Our target is a histidine phosphatase family protein from Planctomycetota: MNDTSRQQIWVMRHAETAWSLSGQHTGLTDIPLTAKGEKAASELKPWLSKMNFSTVLSSPLTRAMTTAKLSGLESQVQPEPLLLEWDYGAYEGLKTDEIQKLHPGWDIWRDGCPKGENIEQVHSRAQQLLEKCSKLEGNIALFSHGHFSRFIIATWLGLPALCGSNFAIRAGSVTVLGYEHANKVIWSSGSLPEGPGVGR

Our starting binder is a nanobody: QVQLVESGGGLVQAGGSLRLSCAASGITLSTFALAWYRQDPGKQRALVARIFKYGLTIYDDSVKGRFTISRDNAKNTVHLQMNSLKPEDTAVYYCNAYNIDTKADYWGQGTQVTVSS

Folding the sequences together gives this model.
Amino acid sequence: MNDTSRQQIWVMRHAETAWSLSGQHTGLTDIPLTAKGEKAASELKPWLSKMNFSTVLSSPLTRAMTTAKLSGLESQVQPEPLLLEWDYGAYEGLKTDEIQKLHPGWDIWRDGCPKGENIEQVHSRAQQLLEKCSKLEGNIALFSHGHFSRFIIATWLGLPALCGSNFAIRAGSVTVLGYEHANKVIWSSGSLPEGPGVGR
Amino acid sequence: QVQLVESGGGLVQAGGSLRLSCAASGITLSTFALAWYRQDPGKQRALVARIFKYGLTIYDDSVKGRFTISRDNAKNTVHLQMNSLKPEDTAVYYCNAYNIDTKADYWGQGTQVTVSS
């Protein structure tokens, strides 16, 4: 094993579900991919097949596992509970505007979710996940969710967890973490196979 | 009828241990997030520990390293192992089961834990 290139960590957000399309907070509710989401997940296959991943981990939720399987990684993927989405607790299934009627000025990055997780608890899971990855050899594929992917990015860069709010991660997108010399870098963030997009 | 019944509370000296147990009837806990909360007089219930159906655990900072939450789906129970107990751990402890899909939210009646100095 030559180590002239350092580990890359590829973070995939699961493809479209009905709730990702509508804007409903989808945490631990096991919502499946839409037909369009399944197609988008399959379109990752040519991209991901060019990589040699030594380890493939996925959130155990169906939408993430199906994305991993349809993207061509079915034989390697193992469930990893650390990759679960932010547990929205009592706010599960609600849109932001509905939550703000219950809690004026609500911001998940400041206030968290009753009966769910706060920002420090999700941050701690991201730290544990990246520590686990640091002990693994070779390139790693991670299949996760919108909010948790943003925690992975912020934690990778050594930023405060709140800074995760500044990264837009689209459904079905790929983020590539790696190194340039001694610096941890993001080679690509929230990218889709057709290239950079706007919004969504 | 759904019922959560706590046991294992009591009086213990500082530095000692207790194991809280919560048994459920009328529901199958395997699909629930399970938790232990504590309540001090005049305050809202506060999370002590939670275990998700996928095995992920979270703990309040004051109990990390001392308390361990576990679930036994075959026995339909959740447990809290409380080690190195301190007087400030004194509270009523409640078992909670929450199903995120149905929004079902069940509570036990609580068990007193008293840690003497």

The site is made mostly of target loops, which offer hydrophobic L28, P60, L61 and L84, charged D87, E92, K115 and E117, and small T29, G89, A90 and G116. Helices add P81, L82, Q121 and R125. Residues are numbered sequentially along each chain, without an antibody scheme.

Every structure and binding outcome here is a computer prediction, not a measurement. Each step mutates the best design so far, which we call the incumbent.

We begin with N96→T/Y98→L in CDR3, where the binder's Y98 rests against target K115 and N96 just grazes it. With these mutations, the binder likely ranks far below the incumbent in predicted binding. It has no reliable pose, so we cannot read new contacts. Leucine may be a poor substitute for a flat ring lying along a lysine, though either mutation could be responsible. We keep the starting design.

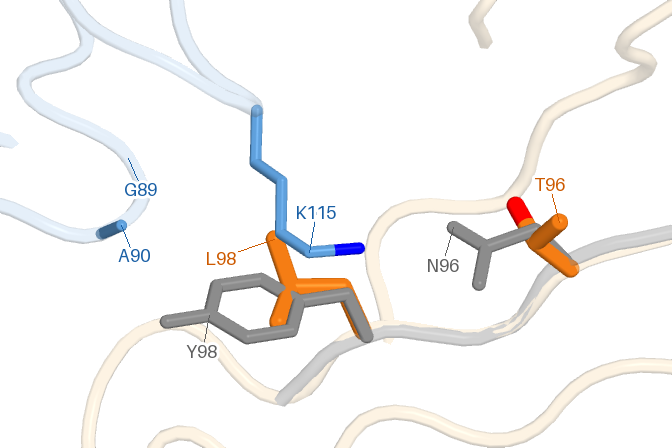
N96→T/Y98→L is laid onto the incumbent's pose near target G89, A90 and K115, with old side chains gray, new ones orange and target residues blue. Here and below, any dashes link polar atoms that lie close in one sampled model; the text goes by what most predictions agree on, which may be fewer bonds.

Next comes Y54→N/D105→N. In CDR2, Y54 lies against target P60, L61 and L84, while D105 in CDR3 forms a salt bridge with target K115. The pair is predicted to make a much looser binder, and we set it aside. No clear placement emerges. Giving up both hydrophobic cover and a charge pair is plausibly costly, but we cannot apportion the cost.

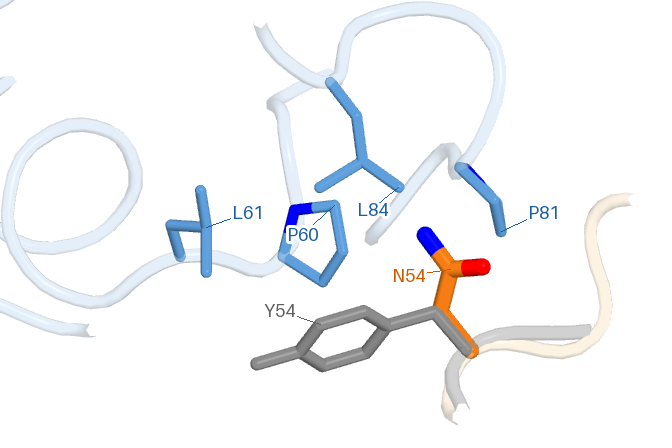
Y54→N is overlaid on the incumbent's pose beside target P60, L61, P81 and L84.

Now take I58→N/I100→S. The binder's I58, in CDR2, touches target E117 and Q121, and I100, in CDR3, touches target L28 and E92. On this prediction, the mutations would make binding stronger, so both carry forward. N58 stays against target Q121, and S100 sits against target G89 and E92. Polar side chains may suit these rather polar surroundings better than isoleucine, although the credit belongs to the pair.

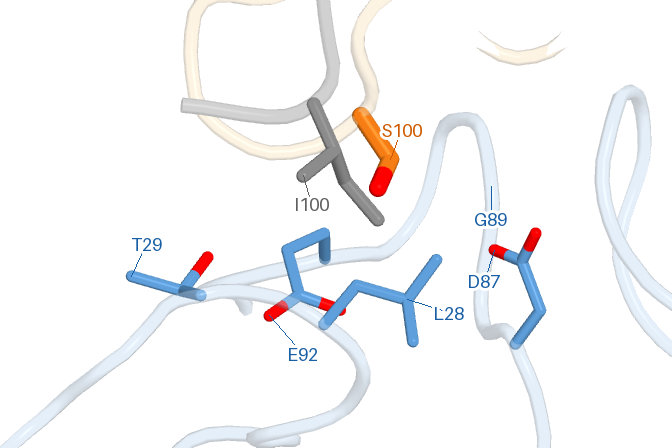
I100→S is shown among target L28, T29, D87, G89 and E92.

R50→N/K103→F changes binder residues that hydrogen-bond to the target's backbone: R50 in CDR2 at K115 and G116, and K103 in CDR3 at E92. The variant is expected to bind much less strongly than the incumbent, and is dropped. Its pose is uncertain. Asparagine may be too short to reach the backbone, and a phenylalanine side chain cannot donate the hydrogen bond.

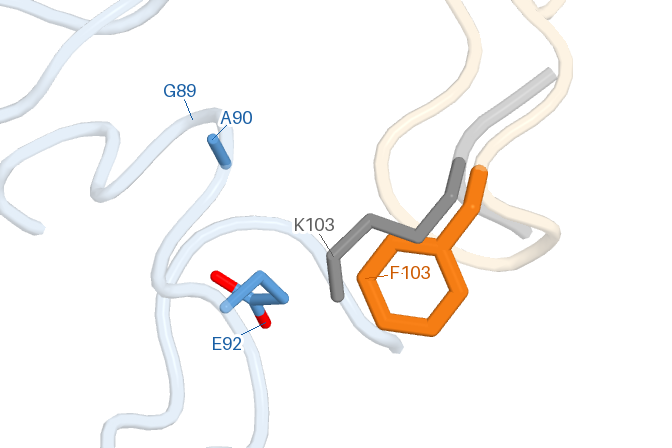
K103→F is placed on the incumbent's pose near target G89, A90 and E92.

With R50→N/S100→K, we replace that same arginine along with the serine beside target G89 and E92. In predicted binding, this design falls far below the incumbent, which stays. Again there is no dependable pose. Suspicion falls on R50→N, common to both steps, but a long lysine could also crowd the serine's spot.

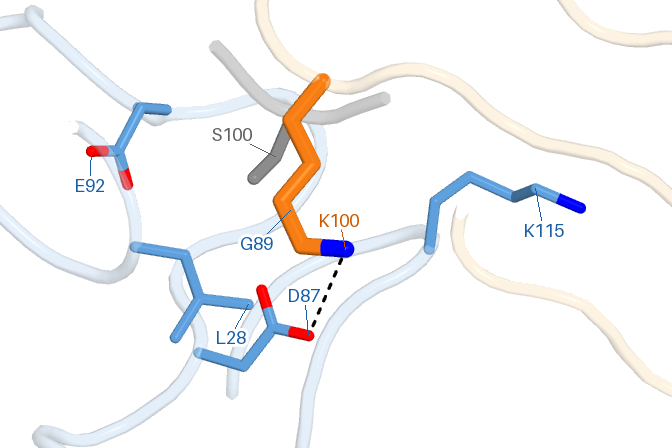
S100→K appears with target L28, D87, G89, E92 and K115.

Consider N58→T/D101→R. The binder's N58 touches target Q121, and D101 in CDR3 hydrogen-bonds to target T29. As modelled, the pair makes the binder neither appreciably tighter nor looser, so the incumbent remains. T58 still meets target Q121, and R101 leans on target T29 without the hydrogen bond. Both positions seem tolerant, unless opposing effects cancel.

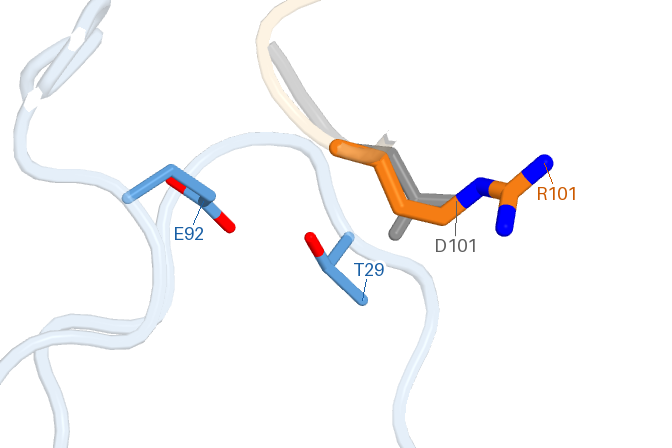
D101→R is shown beside target T29 and E92.

Y54→R/Y98→F alters the tyrosine on target P60, L61 and L84 and the tyrosine on target G89 and K115. By this prediction, binding would be much weaker, and neither mutation is kept. The variant finds no convincing position. Phenylalanine preserves the ring at 98, whereas arginine brings charge to a hydrophobic patch, so Y54→R looks the likelier cause.

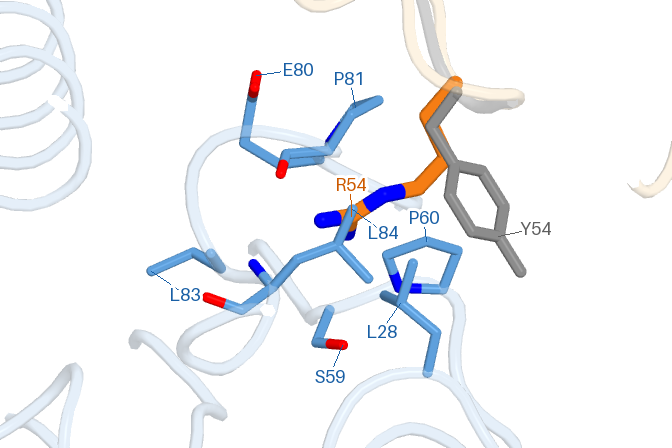
Y54→R is superimposed on the incumbent's pose, with target residues including L28, P60, P81 and L84.

We turn to L56→I/S100→Y. In CDR2, L56 contacts target L82 and R125, while S100 adjoins target G89 and E92. The variant is computed to bind far less strongly, so we leave it. Its contacts cannot be assigned with confidence. Tyrosine may be too bulky at 100, though isoleucine's branching near the backbone could also matter at 56.

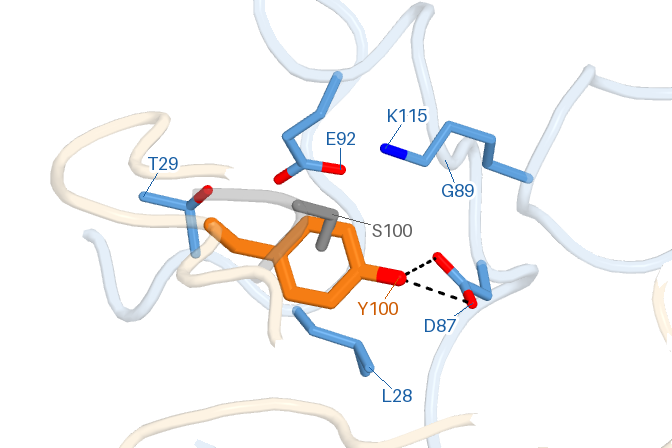
S100→Y is drawn with target L28, T29, D87, G89, E92 and K115.

What about R50→K/Y98→F? The binder's R50 bonds to the backbone of target K115 and G116, and Y98 lies against target G89 and K115. With this pair, the binder likely ranks above the incumbent in predicted binding, and takes its place. K50 keeps a hydrogen bond to the target's K115 backbone and gains a salt bridge with target D87, which may help. F98 retains the tyrosine's contacts, suggesting that the hydroxyl is dispensable.

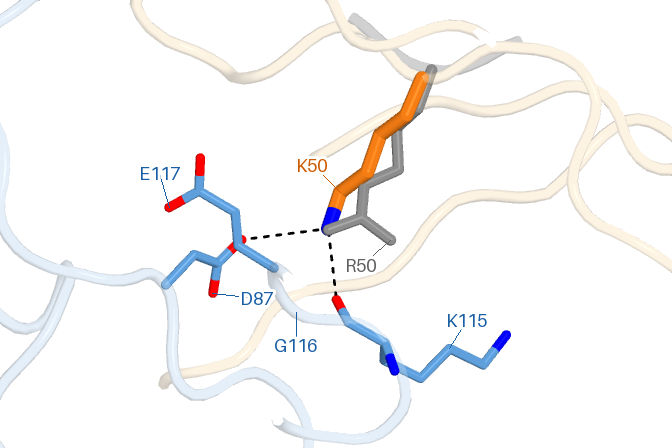
R50→K is shown with target D87, K115, G116 and E117.

Next is A33→S/D101→R. In CDR1, A33 has no steady contact, while D101 hydrogen-bonds to target T29 and sits near the like charge of target E92. The mutations are predicted to make a tighter binder, and both are adopted. S33 only brushes target L28 and D87, and R101 rests on target T29. Relief of charge repulsion is a possible reason. But D101→R brought no clear gain alongside N58→T, so the serine or the changed background may matter.

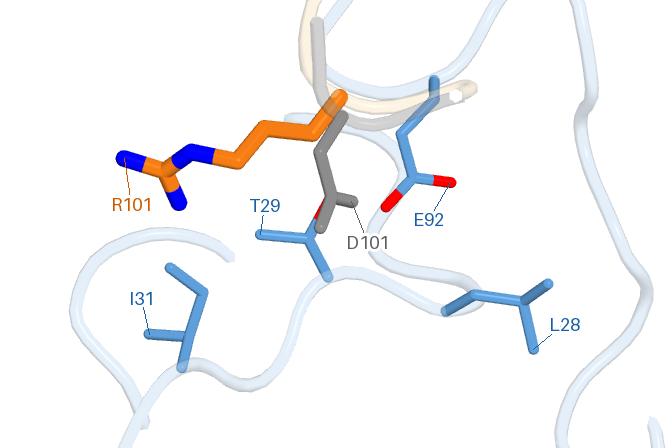
D101→R appears among target L28, T29, I31 and E92.

Y54→I/L56→F takes us back to CDR2, where Y54 now covers target P60, L61, P81 and L84, and L56 touches target R125. On this prediction, binding would be far weaker, and the incumbent stands. F56 reaches target L82 as well as R125, but I54 holds only target P60 and L84. Hydrophobicity alone may be insufficient at 54 without the ring's breadth, though F56 could share the blame.

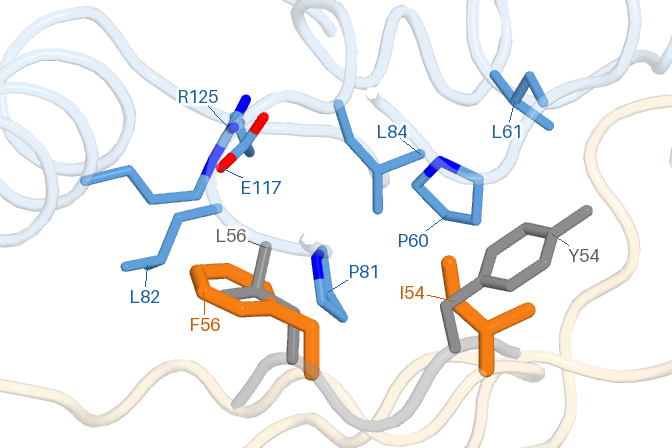
Y54→I/L56→F is shown against target P60, L61, P81, L82, L84, E117 and R125.

Now Y54→R comes alone, replacing the ring on that same hydrophobic patch. The variant is expected to bind much less strongly than the incumbent, and is discarded. It has no trustworthy pose, but here the loss belongs to one mutation. As with asparagine and isoleucine, the likely trouble is the missing aromatic surface.

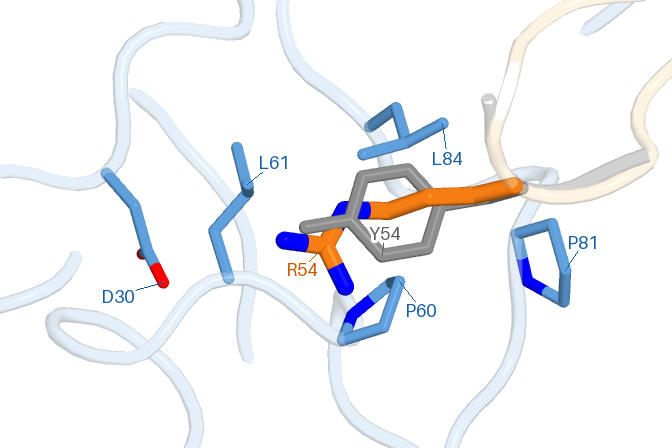
Y54→R is drawn near target D30, P60, L61, P81 and L84.

In CDR3, F98→V/S100→D changes the ring on target G89 and K115 and the serine on target G89 and E92. The resulting binder ranks far below the incumbent in computed binding, so we pass it over. Its placement is unresolved. Valine gives up the ring, and aspartate may be repelled by target D87 and E92; either could account for the loss.

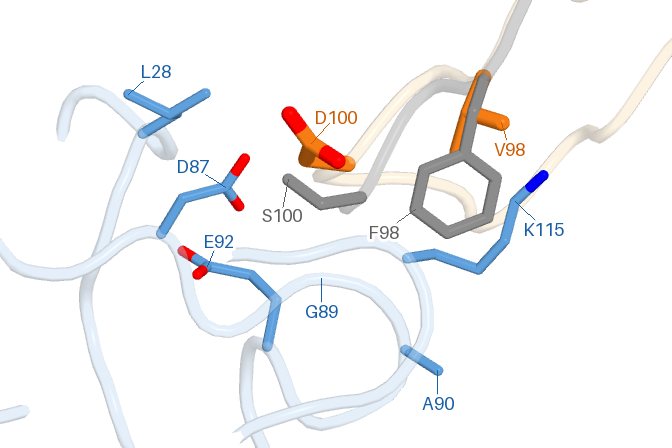
F98→V/S100→D is laid onto the incumbent's pose among target L28, D87, G89, A90, E92 and K115.

N58→K/S100→R puts positive charges where N58 meets target Q121 and S100 meets target G89 and E92. The pair is predicted to make a much looser binder, and is not kept. Yet K58 forms a salt bridge with target E117, and R100 forms one with target D87 while touching L28 and E92. Elsewhere, binder F52 loses target E117, Y54 loses target P81, and N96 loses a hydrogen bond to target K115. The long side chains may gain their salt bridges by disturbing the wider fit.

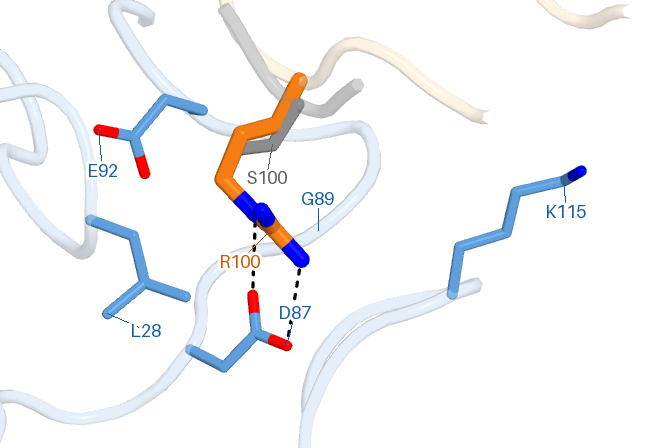
S100→R is shown with target L28, D87, G89, E92 and K115.

F52→N replaces a CDR2 ring that contacts target L28, D87 and E117. As modelled, the mutation would make binding stronger, and it joins the incumbent. N52 makes only glancing contact with target L28 and L84, so the contacts do not explain the gain. Perhaps a smaller, polar residue is easier to accommodate beside the target's acidic groups.

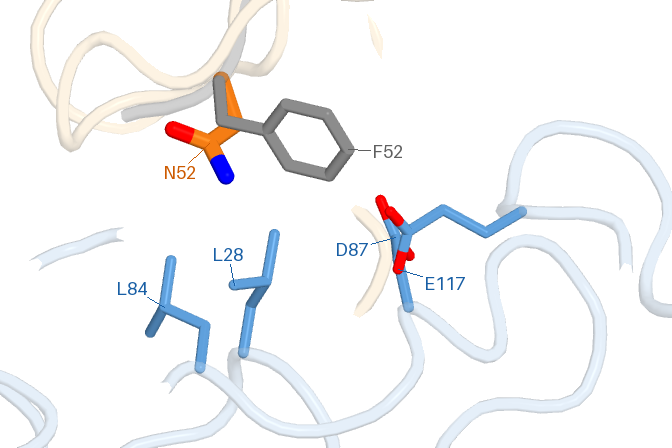
F52→N appears beside target L28, L84, D87 and E117.

Then we have F98→K, at the ring lying against target G89 and K115. This variant is predicted to bind far less strongly, so F98 stays. No pose is well supported. Lysine may repel target K115, but the losses in variants carrying leucine and valine suggest that the ring itself matters too.

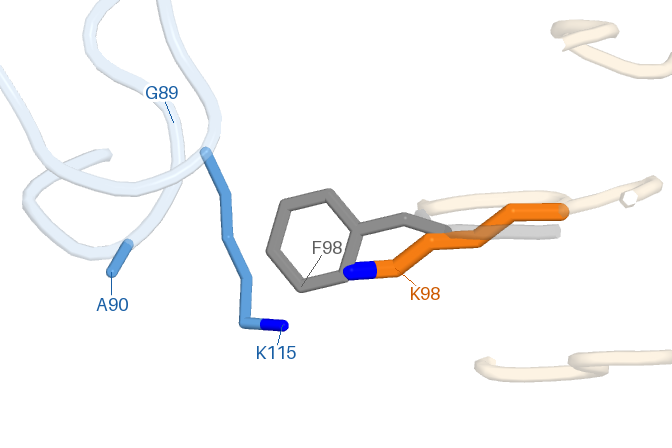
F98→K is drawn with target G89, A90 and K115.

In K50→R/T57→A, the old lysine at this point hydrogen-bonds to the backbone of target G116, and T57 in CDR2 has no steady contact. With these mutations, the binder likely ranks about level with the incumbent in predicted binding, and the incumbent is retained. R50 keeps that bond and touches target K115, while A57 still has no steady partner. Binder K103 trades packing against target A90 for a hydrogen bond to its backbone. Either long, basic residue seems to serve at 50.

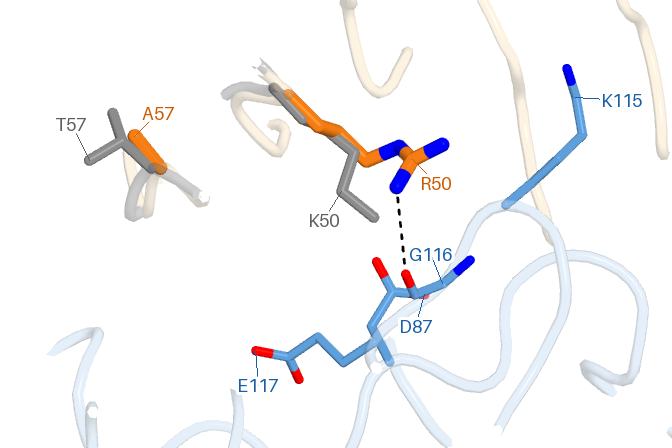
K50→R/T57→A is shown near target D87, K115, G116 and E117.

The best design overall therefore carries A33→S/R50→K/F52→N/I58→N/Y98→F/I100→S/D101→R. It ranks far above the start in predicted binding, and its interface is confidently modelled.

Here is its sequence: QVQLVESGGGLVQAGGSLRLSCAASGITLSTFSLAWYRQDPGKQRALVAKINKYGLTNYDDSVKGRFTISRDNAKNTVHLQMNSLKPEDTAVYYCNAFNSRTKADYWGQGTQVTVSS

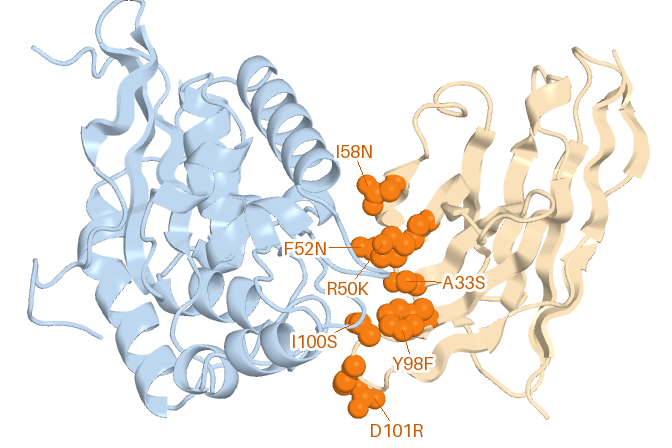
The whole final complex is shown with the target pale blue, the binder pale orange and the side chains that differ from the start as orange spheres.

So what does this target want? Most clearly, the predictions favor aromatic rings at binder positions 54 and 98: tyrosine at 54, spread over target L28, P60, L61, P81 and L84, and phenylalanine or tyrosine at 98, against target G89 and K115. They also favor lysine or arginine at 50, reaching the target's backbone at G116, and a small, neutral residue at 100, although those positions were only changed in pairs.

Around this core, the favored design keeps N96 and D105 bonded to target K115, K103 bonded to the backbone of target E92, and L56 against target R125; their separate contributions are untested. Asparagine is preferred to phenylalanine at 52. Asparagine or threonine seems acceptable at 58, as does aspartate or arginine at 101.

The predictions argue against losing the ring at 54 or 98 and, less directly, against shortening 50 to asparagine or putting a large ring or a charge at 100. They favor preserving the fit of the whole interface over adding salt bridges at its expense.